Designing a helical minibinder against a carrier domain-containing protein

The target, a carrier domain-containing protein, had this sequence: MALTPHAAGRHRVRERRSATMSTAEEISTLLVANFGTDPLAIAPEVSLRHLRLDSLALEELRLIIEDRMGVDLDDVQLSSRDTVGRLVDLVHRKAAA

The starting design, a minibinder of 76 residues, had this sequence: QLEKKLRRFLRRINKLIEEDVEKMEYFKRIPKKAKSPSSKKKFKKEFEKYVKRFYGIIRRILEKFERSIEELIKEQ

The predicted pose of the binder on its target:
Amino acid sequence: MALTPHAAGRHRVRERRSATMSTAEEISTLLVANFGTDPLAIAPEVSLRHLRLDSLALEELRLIIEDRMGVDLDDVQLSSRDTVGRLVDLVHRKAAA
Amino acid sequence: QLEKKLRRFLRRINKLIEEDVEKMEYFKRIPKKAKSPSSKKKFKKEFEKYVKRFYGIIRRILEKFERSIEELIKEQ
């Protein structure tokens, strides 16, 4: 049996001060966990190319973000020249339902 | 529509195949040049990591396609 949808339950963290992670924090966590990216190298102005993500890694990153954050990025053009800040903005807009 | 979902799936698979062709050519050439046992072992590990990564991406693409089709069927 596949995973249960995480609709309402995931966003019920209204009370805790250490509550939800921002889009930027989630993407940084994914970069570190799945690509071994140095967390100190992650900054809004840094390009994905500087983080050493090749074209295959960019497709993998797209799929991981879609799976973990429940967004659809098919119409988003990802390039190694894109910055982390731009990626975060694109994902944030897709996550805002 | 089903056509849009199928086109997305095929596009993602085709892009991955294109990346695989280039990478496989790289891996075909290196074994002939590796002279030491440690070089051969390091190359084998690199190849194994690539294969795992490639299949992992394919699996994600297939799973997403399957889910999208299931959702489409339910909404009819």

The site on the target comprised helical residues S55, L56, A57, E59, E60, R62, L63 and E66, together with loop residues D54 and D72 to V76. It was largely acidic, with two exposed leucines. The starting design faced it with two helices, the first carrying R8, R11, R12, K15 and L16, and the second Y50, R53, I57, R60, I61, K64 and R67.

All structures and binding outcomes here were predicted by computer, and none was measured. Each trial changed the parent sequence, meaning the best design up to that point, and was compared with it.

Trial 1. The change was I to K at position 57, in the binder's second helix, where the isoleucine had packed against target L56 and E60. The variant was predicted to be a far weaker binder than the parent sequence and was dropped. No reliable bound arrangement emerged, so the lysine's contacts were unknown. A positive charge might seem suited to a spot beside E60, but the long side chain probably fitted poorly where a compact one had rested against L56.

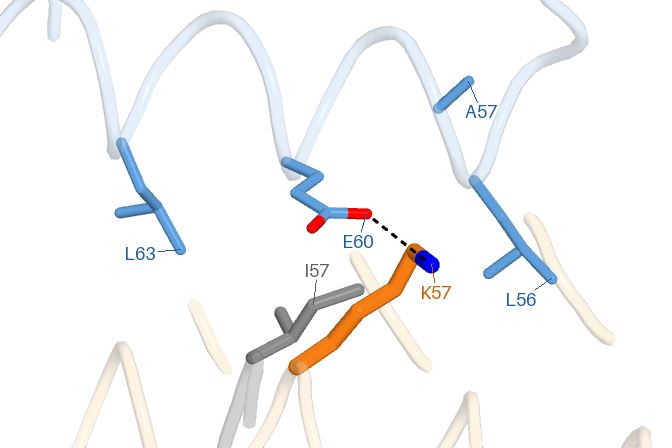
I to K at position 57 near target L56, E60 and L63, with the old side chain in gray, the new one in orange and target residues in blue. Here and below, any dashes link polar atoms that lie close in one sampled model; the text follows the consensus of the predictions, so the two can differ.

Trial 2. The change was S to K at position 68, further along the second helix, where the serine had made no lasting contact with the target. The prediction, in short, was better binding, and the variant became the parent sequence. The lysine formed a salt bridge with target D72, presumably because it had the reach and charge that serine lacked. The first helix also adjusted: binder R8 gave up its bridge to D72 and packed against target D75, while binder R12 switched a bridge from target E66 to E59.

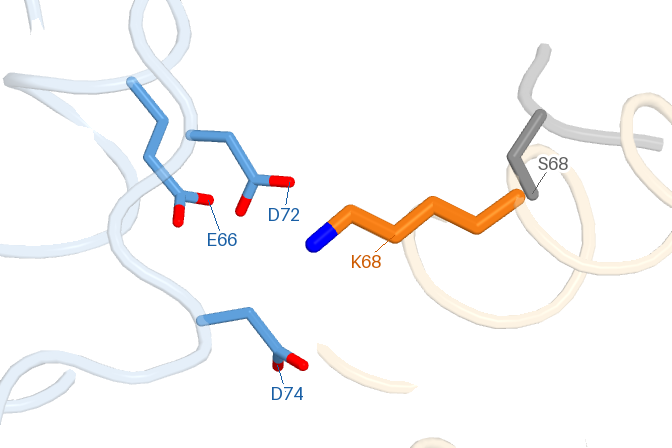
S to K at position 68, with target E66, D72 and D74.

Trial 3. Two changes came together, K to L at position 5 and I to T at position 57. The lysine had only grazed target D72 and D74, and the isoleucine had lain against target L56 and E60. The variant showed better predicted binding, and both changes were carried forward. L5 merely brushed D74, while T57 kept both of isoleucine's partners and added target E59. Binder L16 and E19 gained packing against target S55, although binder R12, R53 and R60 each lost a polar contact. Threonine, branched like isoleucine but smaller and more polar, may have suited a spot between a leucine and two glutamates, but neither change was tested alone.

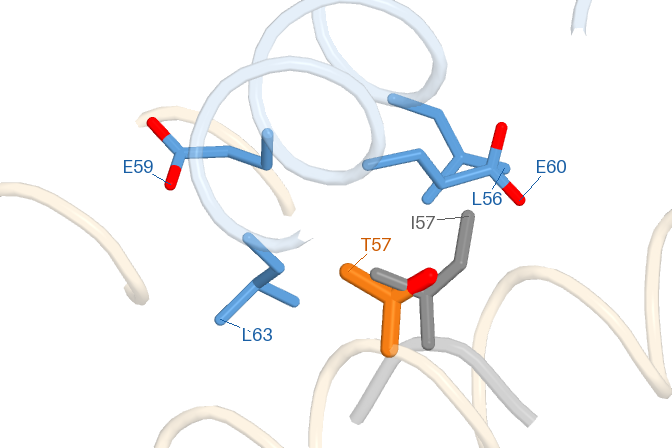
I to T at position 57, with target L56, E59, E60 and L63.

Trial 4. The change was R to K at position 60 in the second helix. The arginine had packed against target L63 and formed a salt bridge with target D67. Interaction with the target was predicted to be essentially unaffected, and the parent sequence stood. The lysine kept the L63 contact but lost the bridge, while binder K68 gained one with target D74. Either the bridge to D67 was worth little, or the new one made up for it.

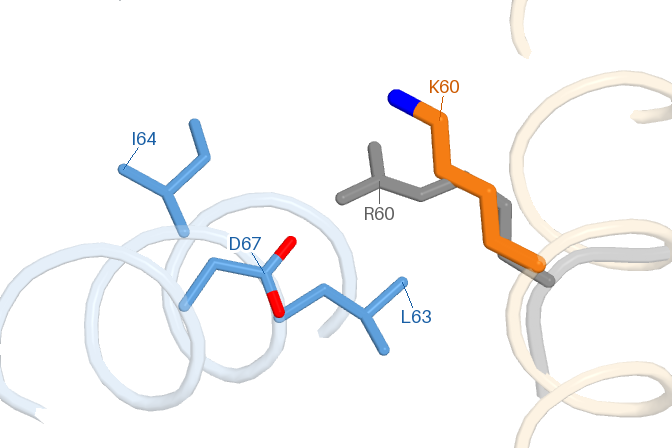
R to K at position 60, with target L63, I64 and D67.

Trial 5. The next change was R to Q at position 60, removing the charge from the residue that had touched target L63 and D67. When it was modeled, the complex was about as stable as before, and the arginine was retained. Glutamine also packed against L63 with no bridge to D67, and this time no new contact appeared elsewhere. Together, the two trials suggested that the bridge was dispensable, and that the nonpolar stem common to all three side chains was enough to cover L63.

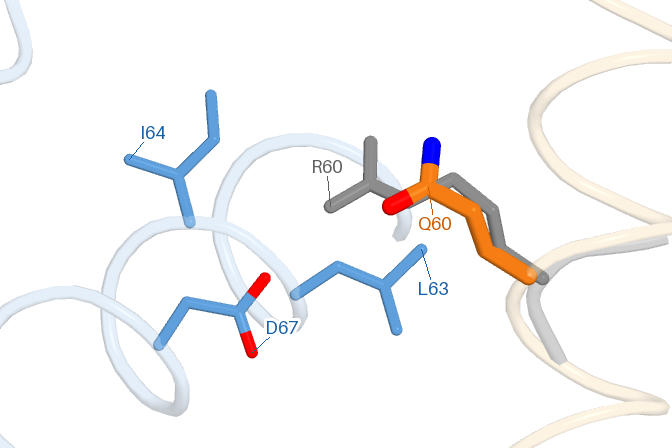
R to Q at position 60, with target L63, I64 and D67.

Trial 6. The change was F to Y at position 9 in the first helix, where the phenylalanine had had no consistent target partner. The complex was predicted to hold together more tightly, and the variant became the parent sequence. The tyrosine packed against target D74 and hydrogen bonded to it. Binder R12 regained a hydrogen bond to the D74 backbone and binder T57 formed one with target E60, while binder K64 lost contacts with target L63 and D67. Since tyrosine differs from phenylalanine by only a hydroxyl, that group's bond to the aspartate was the likely source of the gain.

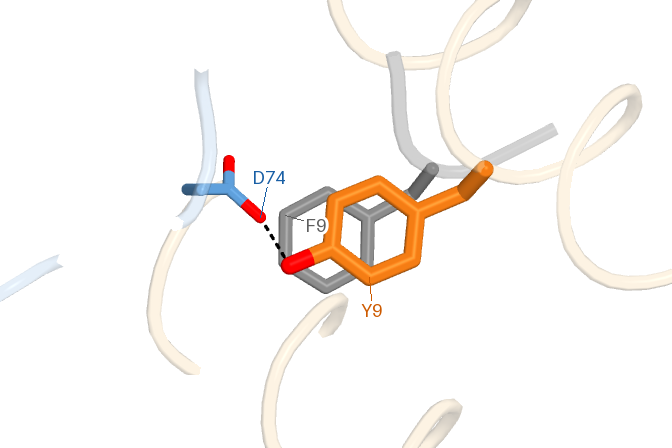
F to Y at position 9, with target D74.

Trial 7. The changes were R to Y at position 12 and K to F at position 68. The arginine had packed against target E59 and R62, formed salt bridges with E59 and D74, and hydrogen bonded to the D74 backbone. The lysine had bridged to target D72 and rested against D74. Set against the parent sequence, the variant was a much weaker binder in the model and was discarded. It could not be placed on the target with confidence. Removing two positive charges that faced the acidic loop was a plausible cause, though the loss could not be apportioned between the changes.

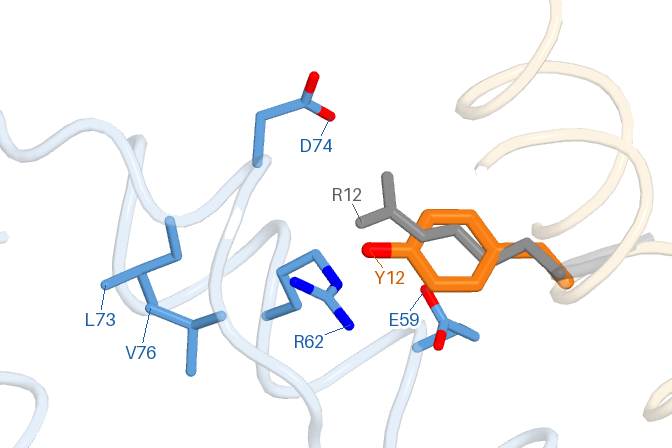
R to Y at position 12, with the variant laid onto the earlier design's pose, near target E59, R62 and D74.

Trial 8. The change was F to L at position 65, a second-helix residue with no regular contact with the target. The forecast was for little or no change in binding, and the phenylalanine stayed. The leucine did not engage the target either. Binder R12 lost its bridge to target E59, and binder E19 lost contacts with target D54 and L56, at no evident cost. One hydrophobic residue apparently served as well as the other here.

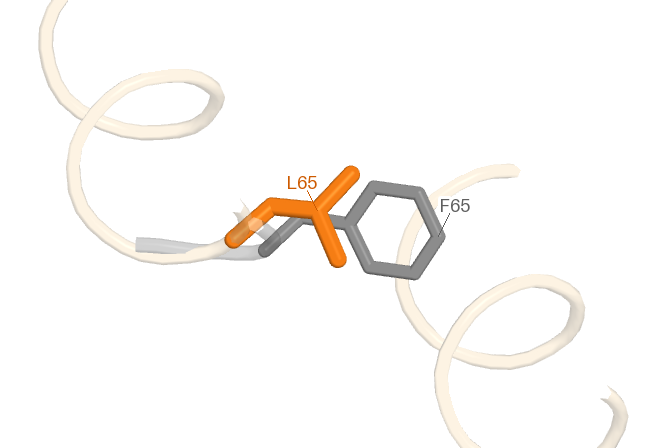
F to L at position 65, with no target residue close enough to be drawn.

Trial 9. The change was R to K at position 53 in the second helix. The arginine had lain against target L56 and E60 and formed a salt bridge with the latter. The variant showed unchanged predicted binding and was not adopted. Lysine reproduced all of those contacts, while binder T57 traded its hydrogen bond to E60 for packing against target E59. A long stem with a positive tip seemed to be sufficient, whichever residue supplied it.

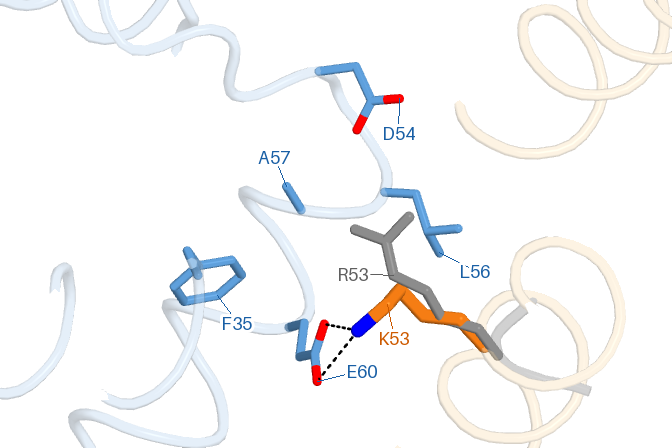
R to K at position 53, with target D54, L56 and E60.

Trial 10. The change was K to A at position 32, in a part of the first helix that lay away from the target. Interaction was expected to be neither favored nor disfavored, so the parent sequence remained. The alanine, like the lysine, made no stable contact. This positive charge was probably too distant from the acidic site to matter.

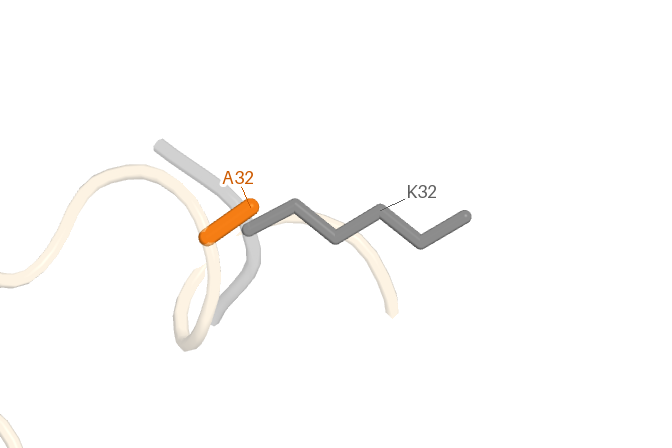
K to A at position 32, with no target residue close enough to be drawn.

Trial 11. The changes were K to H at position 23 and T to Y at position 57. The lysine had just reached target D54, and the threonine had packed against target L56 and E60 and hydrogen bonded to E60. When the pair was modeled, the complex was strongly destabilized, and both were dropped. H23 likewise only skimmed D54. Y57 packed against target L56, E59 and L63 and hydrogen bonded to E59, but left E60. In the first helix, binder R8 lost its packing with target D75, and K15 with target S55. The large ring may have pushed the binder out of position, in keeping with the lysine result at position 57, although a contribution from the histidine could not be excluded.

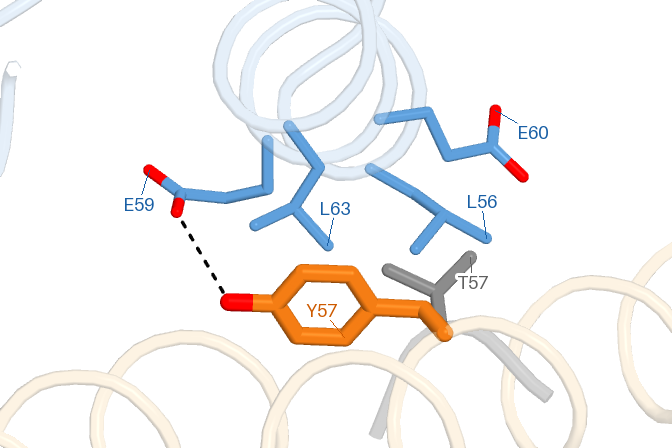
T to Y at position 57, with target L56, E59, E60 and L63.

Trial 12. The changes were L to F at position 16 and K to R at position 23, both in the first helix. The leucine had sat against target S55, L56 and E59, and the lysine had been in faint contact with target D54. The variant was computed to bind far less tightly than the parent sequence and was set aside. F16 touched the same three residues, and R23 even formed a salt bridge with D54, but binder R8 and K15 again lost their packing. Crowding by the phenylalanine was one possible explanation, though the new contacts did not account for the loss and neither change was isolated.

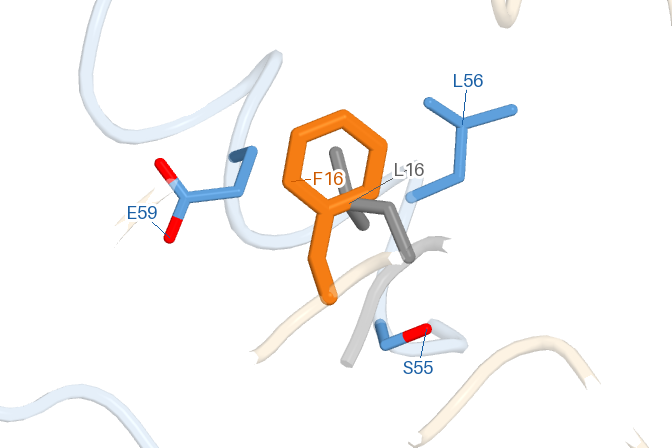
L to F at position 16, with target S55, L56 and E59.

Trial 13. The change was K to D at position 64 in the second helix. The lysine had packed against target E66 and D74 and formed salt bridges with both. The variant was predicted to be a much weaker binder, and the lysine was kept. No dependable model of the complex was obtained. Reversing the charge would have removed both bridges and put a carboxylate between two others, so repulsion was the likely reason.

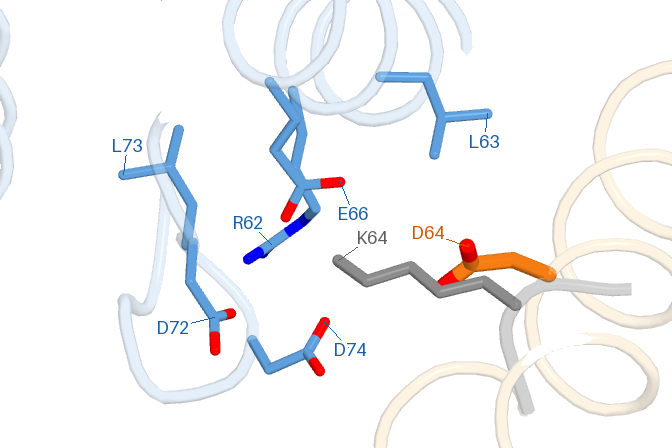
K to D at position 64, with target R62, E66, D72 and D74.

Trial 14. The change was L to R at position 6, early in the first helix, where the leucine had made no persistent target contact. The model pointed to better binding, and the variant became the parent sequence. The arginine made no such contact either, while binder R53 and T57 each lost an interaction with target E60, and binder F54 lost one with target L56. The contacts did not explain the gain. Longer-range attraction to the acidic target was a possibility, but only a conjecture.

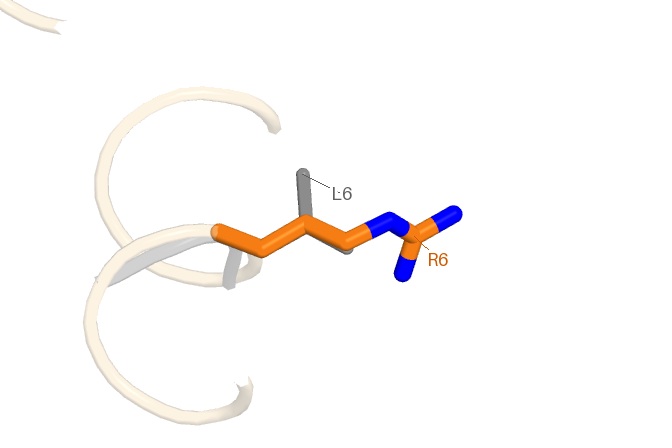
L to R at position 6, with no target residue close enough to be drawn.

Trial 15. The change was K to A at position 23. In the current parent sequence, this lysine had formed a salt bridge with target D54. The variant showed poorer predicted binding and was not kept. The alanine did not engage the target, and binder E19 lost its packing against D54 while gaining a hydrogen bond to target S55. Besides pairing with D54, the lysine may have eased the repulsion between that aspartate and binder E19.

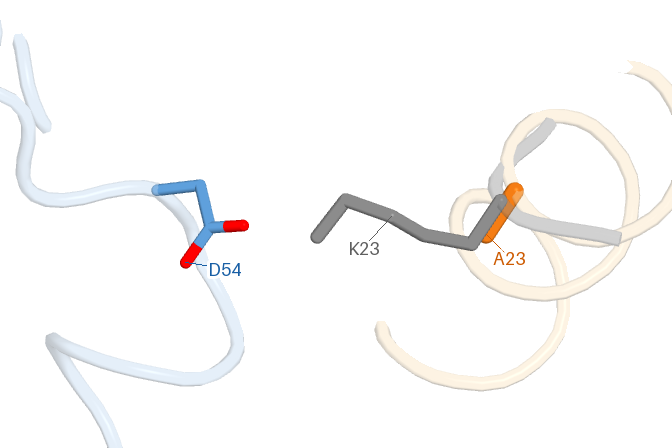
K to A at position 23, with target D54.

Trial 16. The change was L to E at position 16, where the leucine had packed against target S55, L56 and E59. Interaction with the target was predicted to be heavily disfavored, so the leucine remained. The glutamate touched only E59, bringing two negative charges together. Binder R12 also lost its packing against target E59 and R62 and its hydrogen bond to the D74 backbone. The change probably did double harm, stripping nonpolar contact from L56 while adding repulsion.

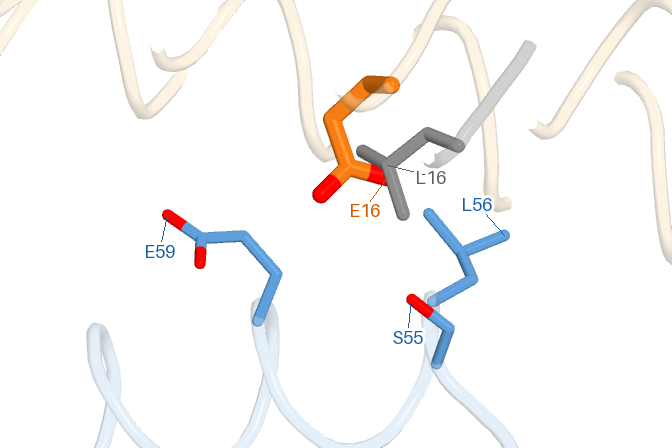
L to E at position 16, with target S55, L56 and E59.

Trial 17. The change was E to Q at position 19 in the first helix. The glutamate had packed against target D54 and S55, close to the like charge of D54, and had hydrogen bonded to the backbone of target S55 and L56. The stability of the modeled complex was about the same, and the parent sequence stood. Glutamine preserved the packing and backbone bonds and replaced the repulsion with a hydrogen bond to D54, but binder K23 lost its bridge to that residue. The gain and the loss may have canceled.

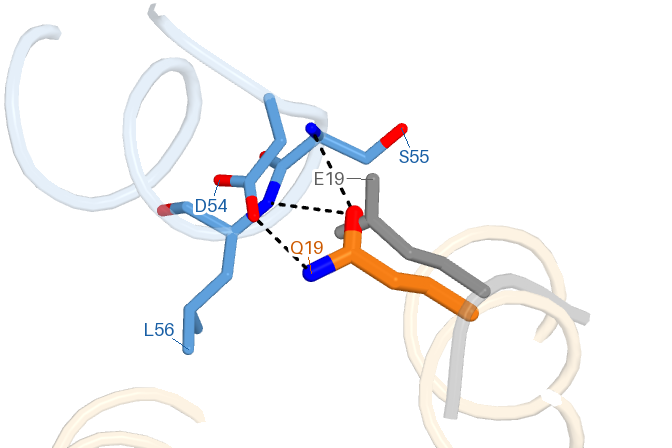
E to Q at position 19, with target D54, S55 and L56.

Trial 18. The change was R to M at position 12. The arginine had packed against target E59 and R62, despite sharing the charge of R62, and had held target D74 through a salt bridge and a backbone hydrogen bond. The variant was expected to bind less tightly and was dropped. Methionine kept only the packing against E59, while binder F54 regained contact with target L56. A long side chain alone was apparently not enough, and the bonds to D74 seemed to outweigh any repulsion from R62.

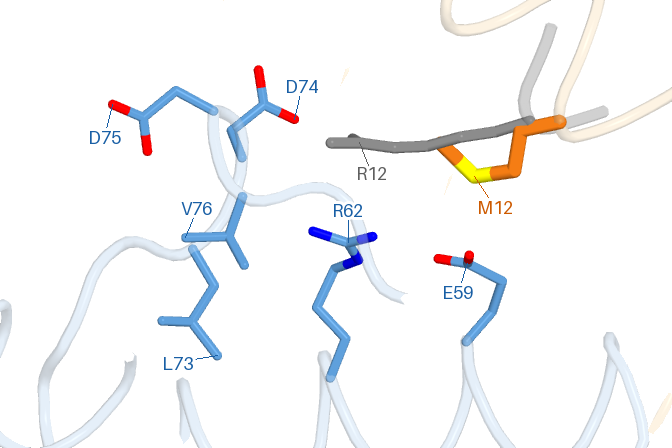
R to M at position 12, with target E59, R62 and D74.

The best design overall was the one from trial 14: QLEKLRRRYLRRINKLIEEDVEKMEYFKRIPKKAKSPSSKKKFKKEFEKYVKRFYGTIRRILEKFERKIEELIKEQ

It carried five changes: K to L at position 5, L to R at position 6, F to Y at position 9, I to T at position 57 and S to K at position 68. It was predicted to bind far better than the starting design, and its interface was modeled with confidence.

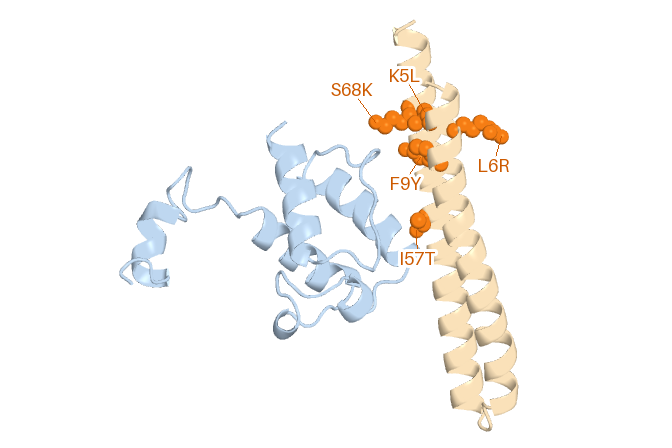
The whole final complex, with the target in pale blue, the binder in pale orange and the side chains that differ from the start as orange spheres.

For this target, the predictions favored positive charges and hydrogen bond donors around the acidic loop. Target D74 was the hub, contacted by binder R8, Y9, R12, K64 and K68, with K64 also bridging to target E66 and K68 to target D72. Around target L56, they favored side chains of modest size, leucine at binder position 16 and threonine or isoleucine at 57, flanked by Y50 and by arginine or lysine at 53. Near target D54, they favored lysine over alanine at binder position 23, and accepted glutamate or glutamine at 19 for bonding to the target backbone. Binder position 60 covered target L63 without needing a charge, and arginine at position 6 helped for reasons that remained unclear.

The predictions argued against acidic residues at binder positions 16 and 64, lysine at 57, and giving up the arginine at 12. Aromatic rings at 12, 16, 57 and 68 also looked risky, although each was tried only alongside another change.